# Design review: a minibinder against a Limnohabitans DUF2147 protein

The target is a DUF2147 domain-containing protein from an unclassified Limnohabitans. Its site includes a lysine-bearing strand surface, a largely hydrophobic stretch running from strand through loop to strand, and an acidic loop.

Target sequence, possibly one domain of the protein: MLSWRAFFVASVMSGAVLAAHAQMTPVGLWRTIDDDTGEARAEIDIVERQGVLFGRVAKSLDPDPKAVKTCDDCKDDRKGQAIVGMEIIRGVRYEPDDKRWGGGGKILDPENGKEYTVRMVPLDGGKRLQLRGYIGPFYRTQIWQRIQ

Starting binder, 93 residues in four helices: SVKEKIKKVKKLFKAFLKYAKLVKNEKDPKKKKEYVEKLKELYEKLAEAIEDLADYNLDDYEEEFKKYFSELKDGDEIEKEGKKLIEEYEKEQ

Backbone model:
Amino acid sequence: MLSWRAFFVASVMSGAVLAAHAQMTPVGLWRTIDDDTGEARAEIDIVERQGVLFGRVAKSLDPDPKAVKTCDDCKDDRKGQAIVGMEIIRGVRYEPDDKRWGGGGKILDPENGKEYTVRMVPLDGGKRLQLRGYIGPFYRTQIWQRIQ
Amino acid sequence: SVKEKIKKVKKLFKAFLKYAKLVKNEKDPKKKKEYVEKLKELYEKLAEAIEDLADYNLDDYEEEFKKYFSELKDGDEIEKEGKKLIEEYEKEQ
């Protein structure tokens, strides 16, 4: 026998499920973790524009006052520009068959000016983001922490 | 050329795997030290050679990569295994 209160609990769970699926996306504000040192390096704001994801350096967390601040080795419109504010993730699309974000999207390393094919998978209910940068079959993996 | 860069990666990758196996199996501390030093050198050269392929469109070479690297389970496995072997040796010193 279903009670009126059991009906309200189901509605709350449905709303929570939708909120959890909204968080199962690379969209948001992320703290990057260097895969070699384990240190936070930046905050990256990933946004969606017309089904395509783009990521911008919102903040530098590098404590080194001599850290590189411009992308001098960039080869496109970003050459010589400030790293804070720079769009480093471009063209990322959801791949439904593989259940990941990629679709030929790129991530730029502003310290060396090189671009890598990028793939992203939200983890732990969207609290973390697995990010992989590819060169052919080779890749490096980072785990980013959600701030927002 | 991109083909020449891929050939360099293949050569370095083969050498890297050879020395990773030698480090893993070697019991003589002097020989193991020599293999670890070579493995470190090969790791850095391989990483540099792979990075030289960044910014190129490698789609036309996908089958060539698959043929040579078909046994990779995880693309960062090369770096992690080699780095792990080097770190394990250095901790034992």
């Amino acid at each position: 026998m279903l009670s009126w209160r059991a009906f309200f609990v189901a509605s709350v769970m449905s709303g929570a499920v939708l909120a959890a699926h909204a968080q199962m996306t690379p969209v948001g504000l992320w703290r990057t973790i260097d895969d070699d040192t384990g240190e936070a390096r930046a905050e990256i704001d990933i946004v969606e524009r017309q089904g395509v994801l783009f990521g911008r350096v919102a903040k530098s967390l590098d404590p080194d006052p001599k850290a590189v601040k411009t992308c001098d080795d960039c080869k496109d419109d970003r050459k010589g520009q400030a790293i804070v504010g720079m769009e480093i993730i471009r063209g990322v699309r959801y791949e439904p068959d593989d259940k990941r974000w990629g679709g030929g999207g790129k991530i730029l390393d502003p310290e060396n000016g090189k671009e890598y094919t990028v793939r992203m998978v939200p983890l732990d209910g969207g609290k973390r983001l697995q990010l992989r940068g590819y060169i052919g079959p080779f890749y490096r993996t980072q785990i980013w922490q959600r701030i927002q | 050329s991109v083909k020449e860069k891929i050939k360099k990666v293949k050569k370095l990758f083969k050498a890297f795997l050879k020395y990773a196996k030698l480090v893993k199996n070697e019991k003589d501390p002097k020989k193991k030290k020599e293999y670890v030093e070579k493995l470190k050198e090969l790791y850095e050269k391989l990483a540099e050679a792979i990075e030289d392929l960044a910014d190129y469109n490698l789609d036309d070479y996908e089958e060539e990569f698959k043929k040579y690297f078909s046994e990779l389970k995880d693309g960062d496995e090369i770096e992690k295994e080699g780095k792990k072997l080097i770190e394990e040796y250095e901790k034992e010193q």

All complexes were modeled, and the binding outcomes drawn from them are predictions, not measurements. Each design was built on and compared with the reference, the best design up to that point.

## Helices 1 and 2 and their neighbors

The first design was E51Q+F65Y. Binder E51, in helix 2, had hydrogen-bonded to target K114 and Y116, while F65, in helix 3, lay against target P137. The pair was predicted to be harmful. The binder could not be placed reliably, so contacts offered no explanation.

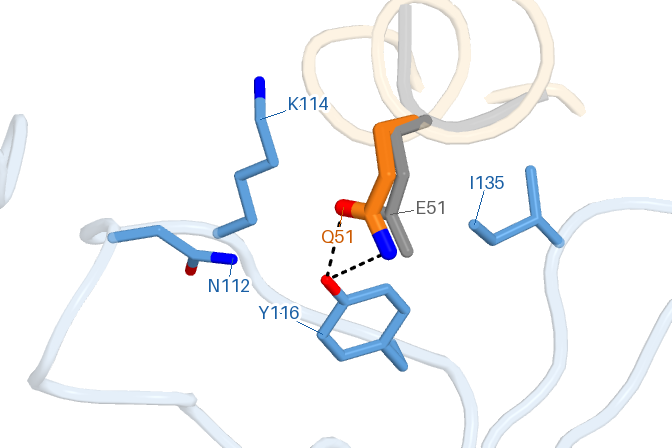
E51Q near target K114 and Y116, with the old side chain gray, the new one orange and target residues blue. Here and below, any dashes link polar atoms that lie close in one sampled model; some don't hold up in repeat predictions, and the text doesn't count them.

I6L+D55I altered a helix 1 residue with no lasting target contact and a helix 2 aspartate paired with target K75. The prediction was very harmful. Placement was again uncertain, though isoleucine could not have kept that salt bridge.

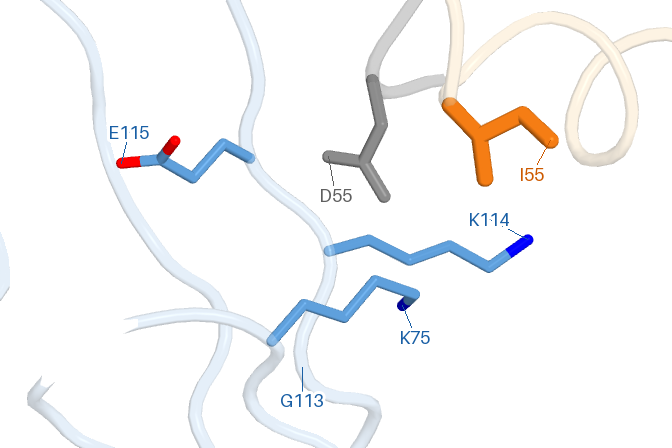
D55I, overlaid on the earlier pose, near target K75 and K114.

In V9L+I78E, the helix 1 valine had touched target F138, and the loop isoleucine had no regular partner. Predicted to be helpful, this became the reference. L9 still met F138, perhaps filling the space better, while E78 stayed clear. Binder D55 and D59 gained salt bridges to target K114 and K106, although K83 lost its bridge to target D36.

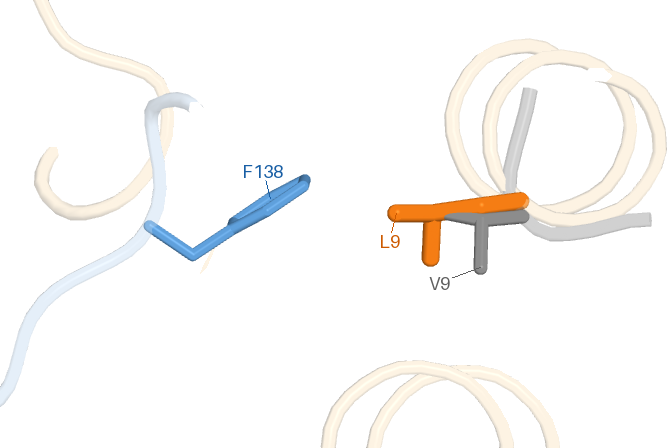
V9L beside target F138, with the old binder overlaid on the new pose.

I50V+D76E changed a helix 2 residue resting on target I135 and F138, and a loop aspartate that touched target Y139 and paired with R140. It was predicted to be very harmful. V50 kept its partners and E76 still met Y139, but the salt bridge disappeared. That loss or valine's smaller bulk may have been responsible.

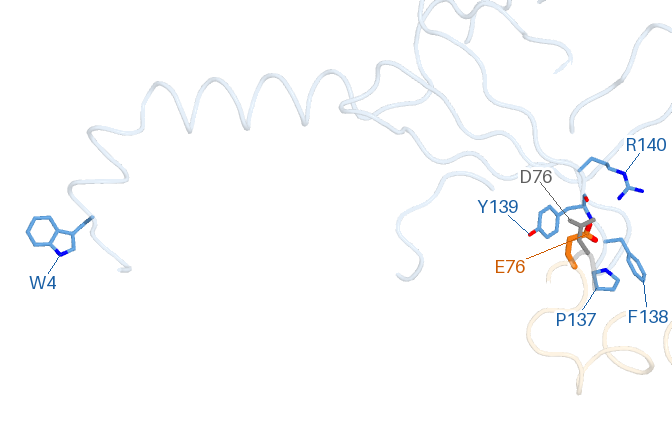
D76E near target Y139 and R140.

E51D+A54F shortened the glutamate bonded to target K114 and Y116 and enlarged a helix 2 alanine nestled against K114, Y116 and I135. The predicted harm was large. No dependable pose emerged, but a ring may not fit where alanine sat.

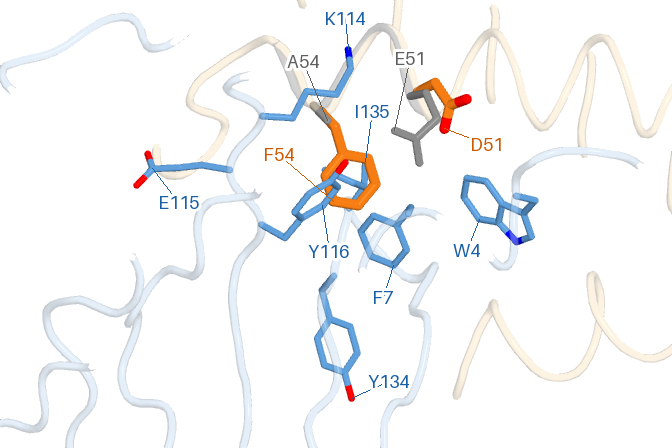
E51D+A54F, overlaid on the earlier pose, near target K114, Y116 and I135.

## The loop leading into helix 4

G82P replaced a glycine at the start of helix 4 that made no steady contact. This single change was predicted to be helpful and was carried forward. The pose shifted: P82 met target F138, binder L72 reached P137, and binder K80 and E81 engaged Y139, K80 backbone to backbone, while D76 left it. Proline probably added hydrophobic surface and steadied the preceding loop.

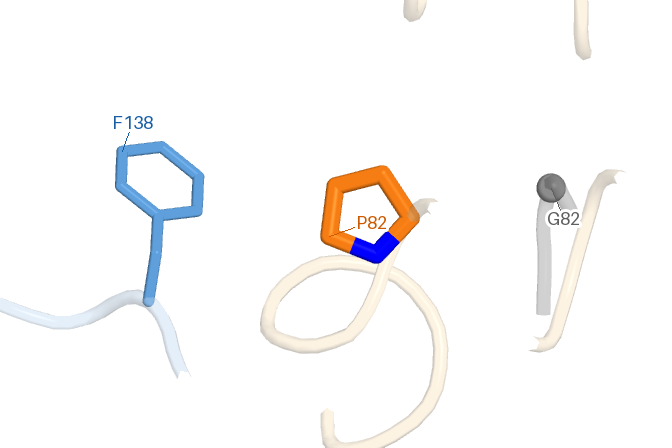
G82P beside target F138, with the old binder overlaid on the new pose.

Next came E81D+K83Q. Binder E81 had rested on target Y139 and hydrogen-bonded to T141, and K83 had formed salt bridges with target D35 and D36. Modeling rated the pair very harmful. In a shifted pose, D81 only grazed Y139, Q83 disengaged, and binder K80 lost its backbone bond. Shorter reach and lost charge were both plausible causes.

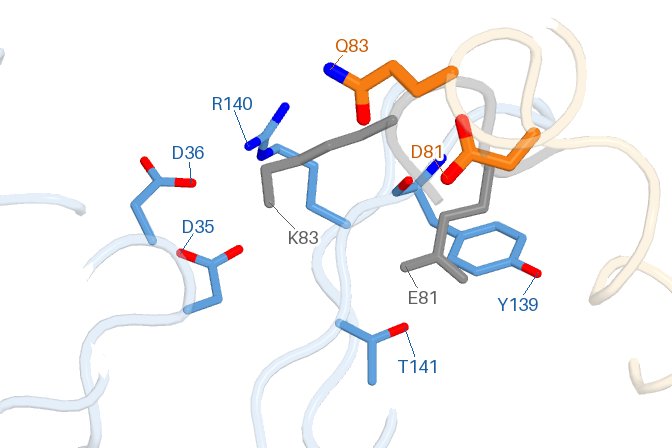
E81D+K83Q near target D35, D36, Y139 and T141.

F69L+K80R changed a helix 3 ring lying on target P137 and F138, and the loop lysine bonded to Y139. The design was predicted to be harmful. R80 kept the backbone bond and spread onto P137 and F138, but L69 no longer reached F138, and binder D59 lost target K106. The arginine apparently did not make up for these losses.

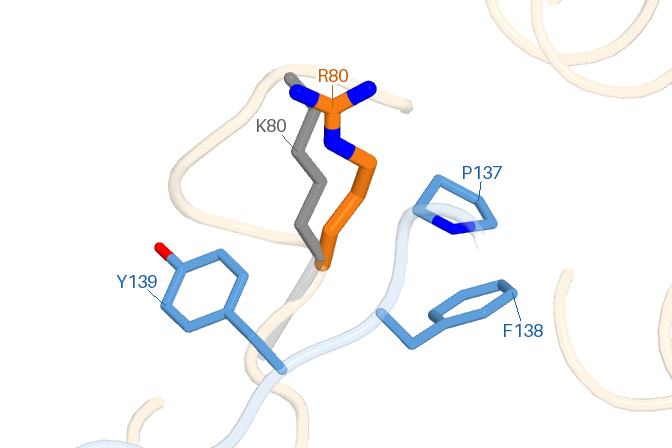
K80R near target P137, F138 and Y139.

E78I+E81D altered a loop glutamate with no regular contact and the one holding target Y139 and T141. The predicted effect was strongly harmful. I78 made backbone bonds to target P137 and Y139, yet D81 again hardly reached Y139, and binder P82 left F138. The repeat suggested that position 81 needed glutamate's length, though E81D was never tried alone.

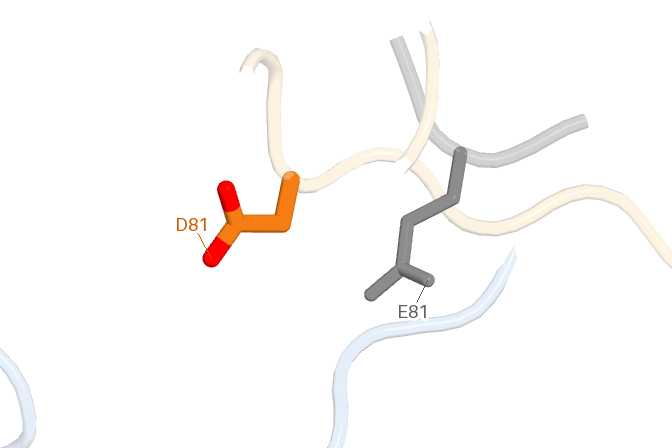
E81D, with the old binder overlaid on the new pose and no target residue near enough to draw.

## Around target F138

F13E put an acid in place of a helix 1 ring that touched target F138. It was predicted to be harmful. E13 still met F138, but binder K83 lost its salt bridge to target D35. A charged group was probably a poor neighbor for the nonpolar ring.

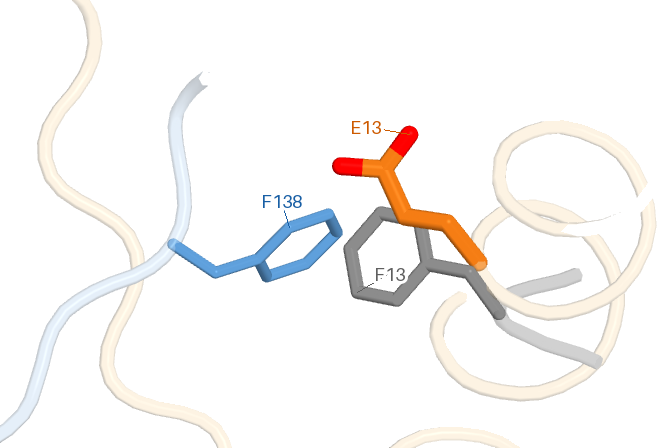
F13E beside target F138.

L9V restored the starting residue at another contact with target F138. This reversal was harmful in the prediction. V9 kept the contact, while binder L58 lost target I135. With only one change, the design supported leucine here, probably for its longer reach.

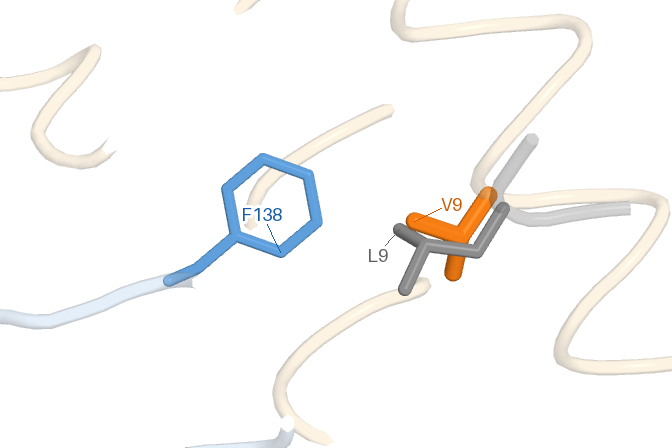
L9V beside target F138.

K8E+E79F changed a helix 1 lysine with no steady partner and a loop glutamate that only brushed target F138. The pair was predicted to be helpful and became the reference. E8 stayed clear and F79 likewise only brushed F138, so the contacts did not explain the gain.

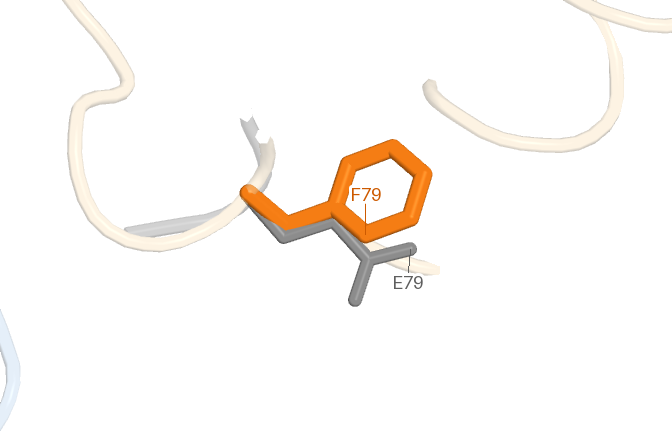
E79F, with no target residue near enough to draw.

## The target's strand surface

I50L+K80E changed the isoleucine on target I135 and F138 and the lysine bonded to Y139. The predicted result was harmful. L50 kept its partners, but E80 disengaged and binder E81 lost Y139, despite new salt bridges from binder D74. Disruption of the loop seemed the likelier cause.

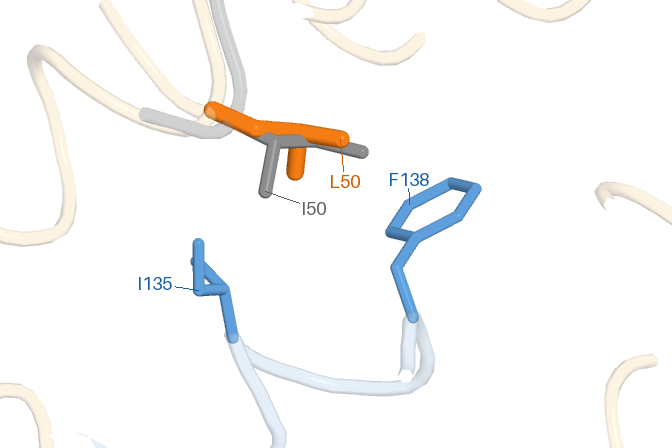
I50L near target I135 and F138.

In E77R+K83F, the loop glutamate had hydrogen-bonded to target Y139, and the lysine had paired with target D35 and D36. This was predicted to be very harmful. The pose moved, with R77 lying along target P137 to Y139 and F83 finding no partner. As with glutamine, removing the charge at position 83 may have released the acidic loop.

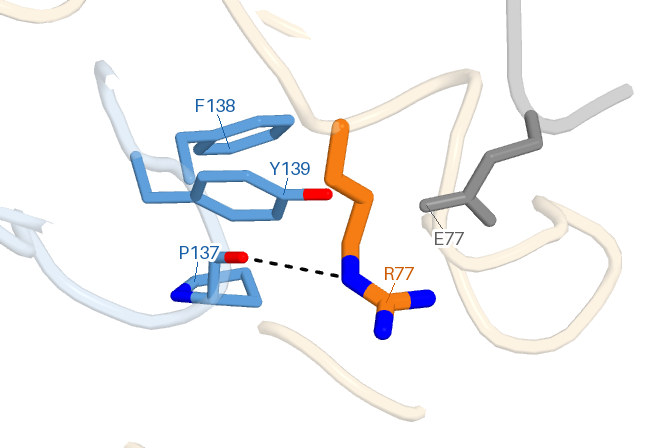
E77R near target P137, F138 and Y139, with the old binder overlaid on the new pose.

E51I+E81M replaced the glutamates bonded to target K114 and Y116, and to T141, respectively. Substantial harm was predicted. The binder shifted, I51 merely touched K114, and M81 lost contact. The hydrophobic side chains could not supply glutamate's hydrogen bonds, which likely mattered.

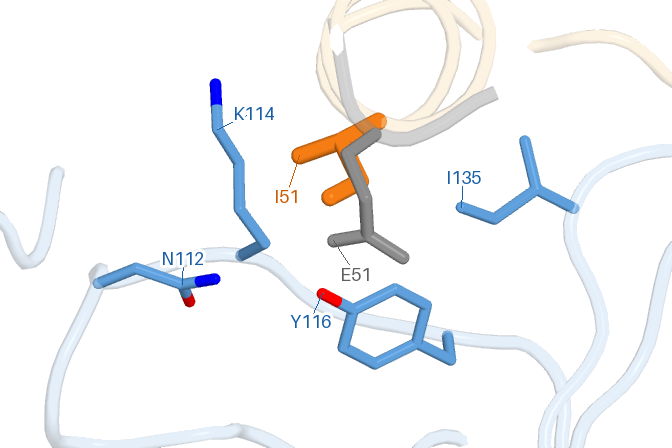
E51I near target K114 and Y116.

D59A+K80E changed a loop aspartate paired with target K106 and the lysine bonded to Y139. It was predicted to be very harmful. In the shifted pose, A59 had no partner, E80 touched Y139 without the backbone bond, and binder E81 lost Y139. Both designs containing E80 thus disturbed this loop, though the missing salt bridge may also have contributed.

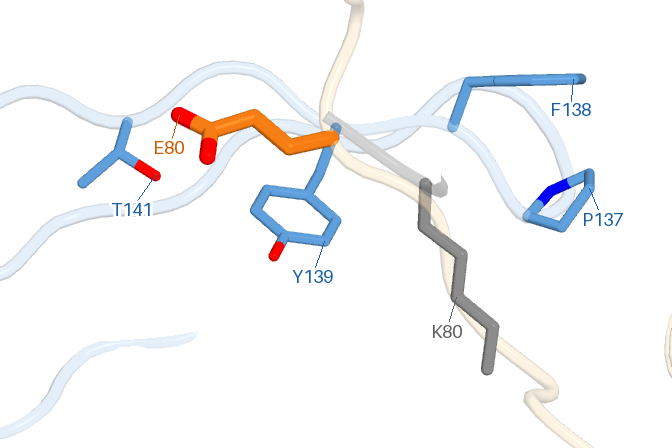
K80E near target Y139 and T141.

## What this target wants

The best design carried K8E+V9L+I78E+E79F+G82P. It was predicted to be far better than the start, and its interface was modeled with confidence.

Its sequence: SVKEKIKELKKLFKAFLKYAKLVKNEKDPKKKKEYVEKLKELYEKLAEAIEDLADYNLDDYEEEFKKYFSELKDGDEEFKEPKKLIEEYEKEQ

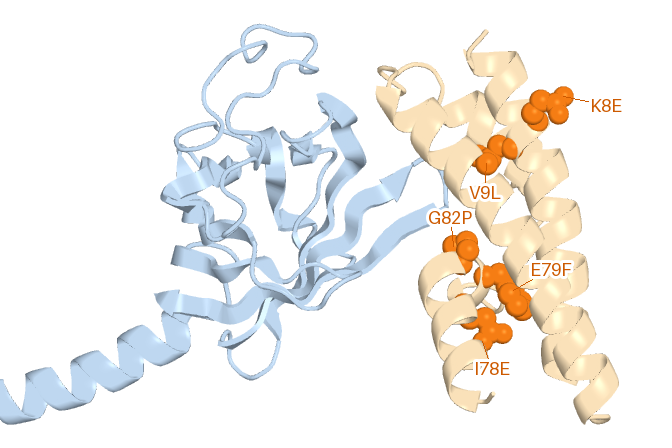
The whole final complex, with the target pale blue, the binder pale orange and side chains that differ from the start as orange spheres.

The predictions favored a hydrophobic cradle for target I135, P137 and F138, formed by binder L9, F13, I50, L58, F65, F69, L72 and P82, with a small A54 alongside. The firmest evidence came from single changes: leucine over valine at 9, phenylalanine over glutamate at 13, and proline over glycine at 82.

Polar contacts surrounded this core, although the evidence for them came mainly from paired changes. The models favored glutamate at binder 51 for target K114 and Y116, and aspartates at 55 and 59 for the target's lysines. They also favored a backbone bond from binder K80 to target Y139, a full-length glutamate at 81 for target T141, and lysine at 83 for target D35 and D36.

The predictions argued against charge at binder 13, bulk at 54, an acid at 80, and shortening or neutralizing the charged anchors. New loop contacts did not rescue designs that gave up those anchors.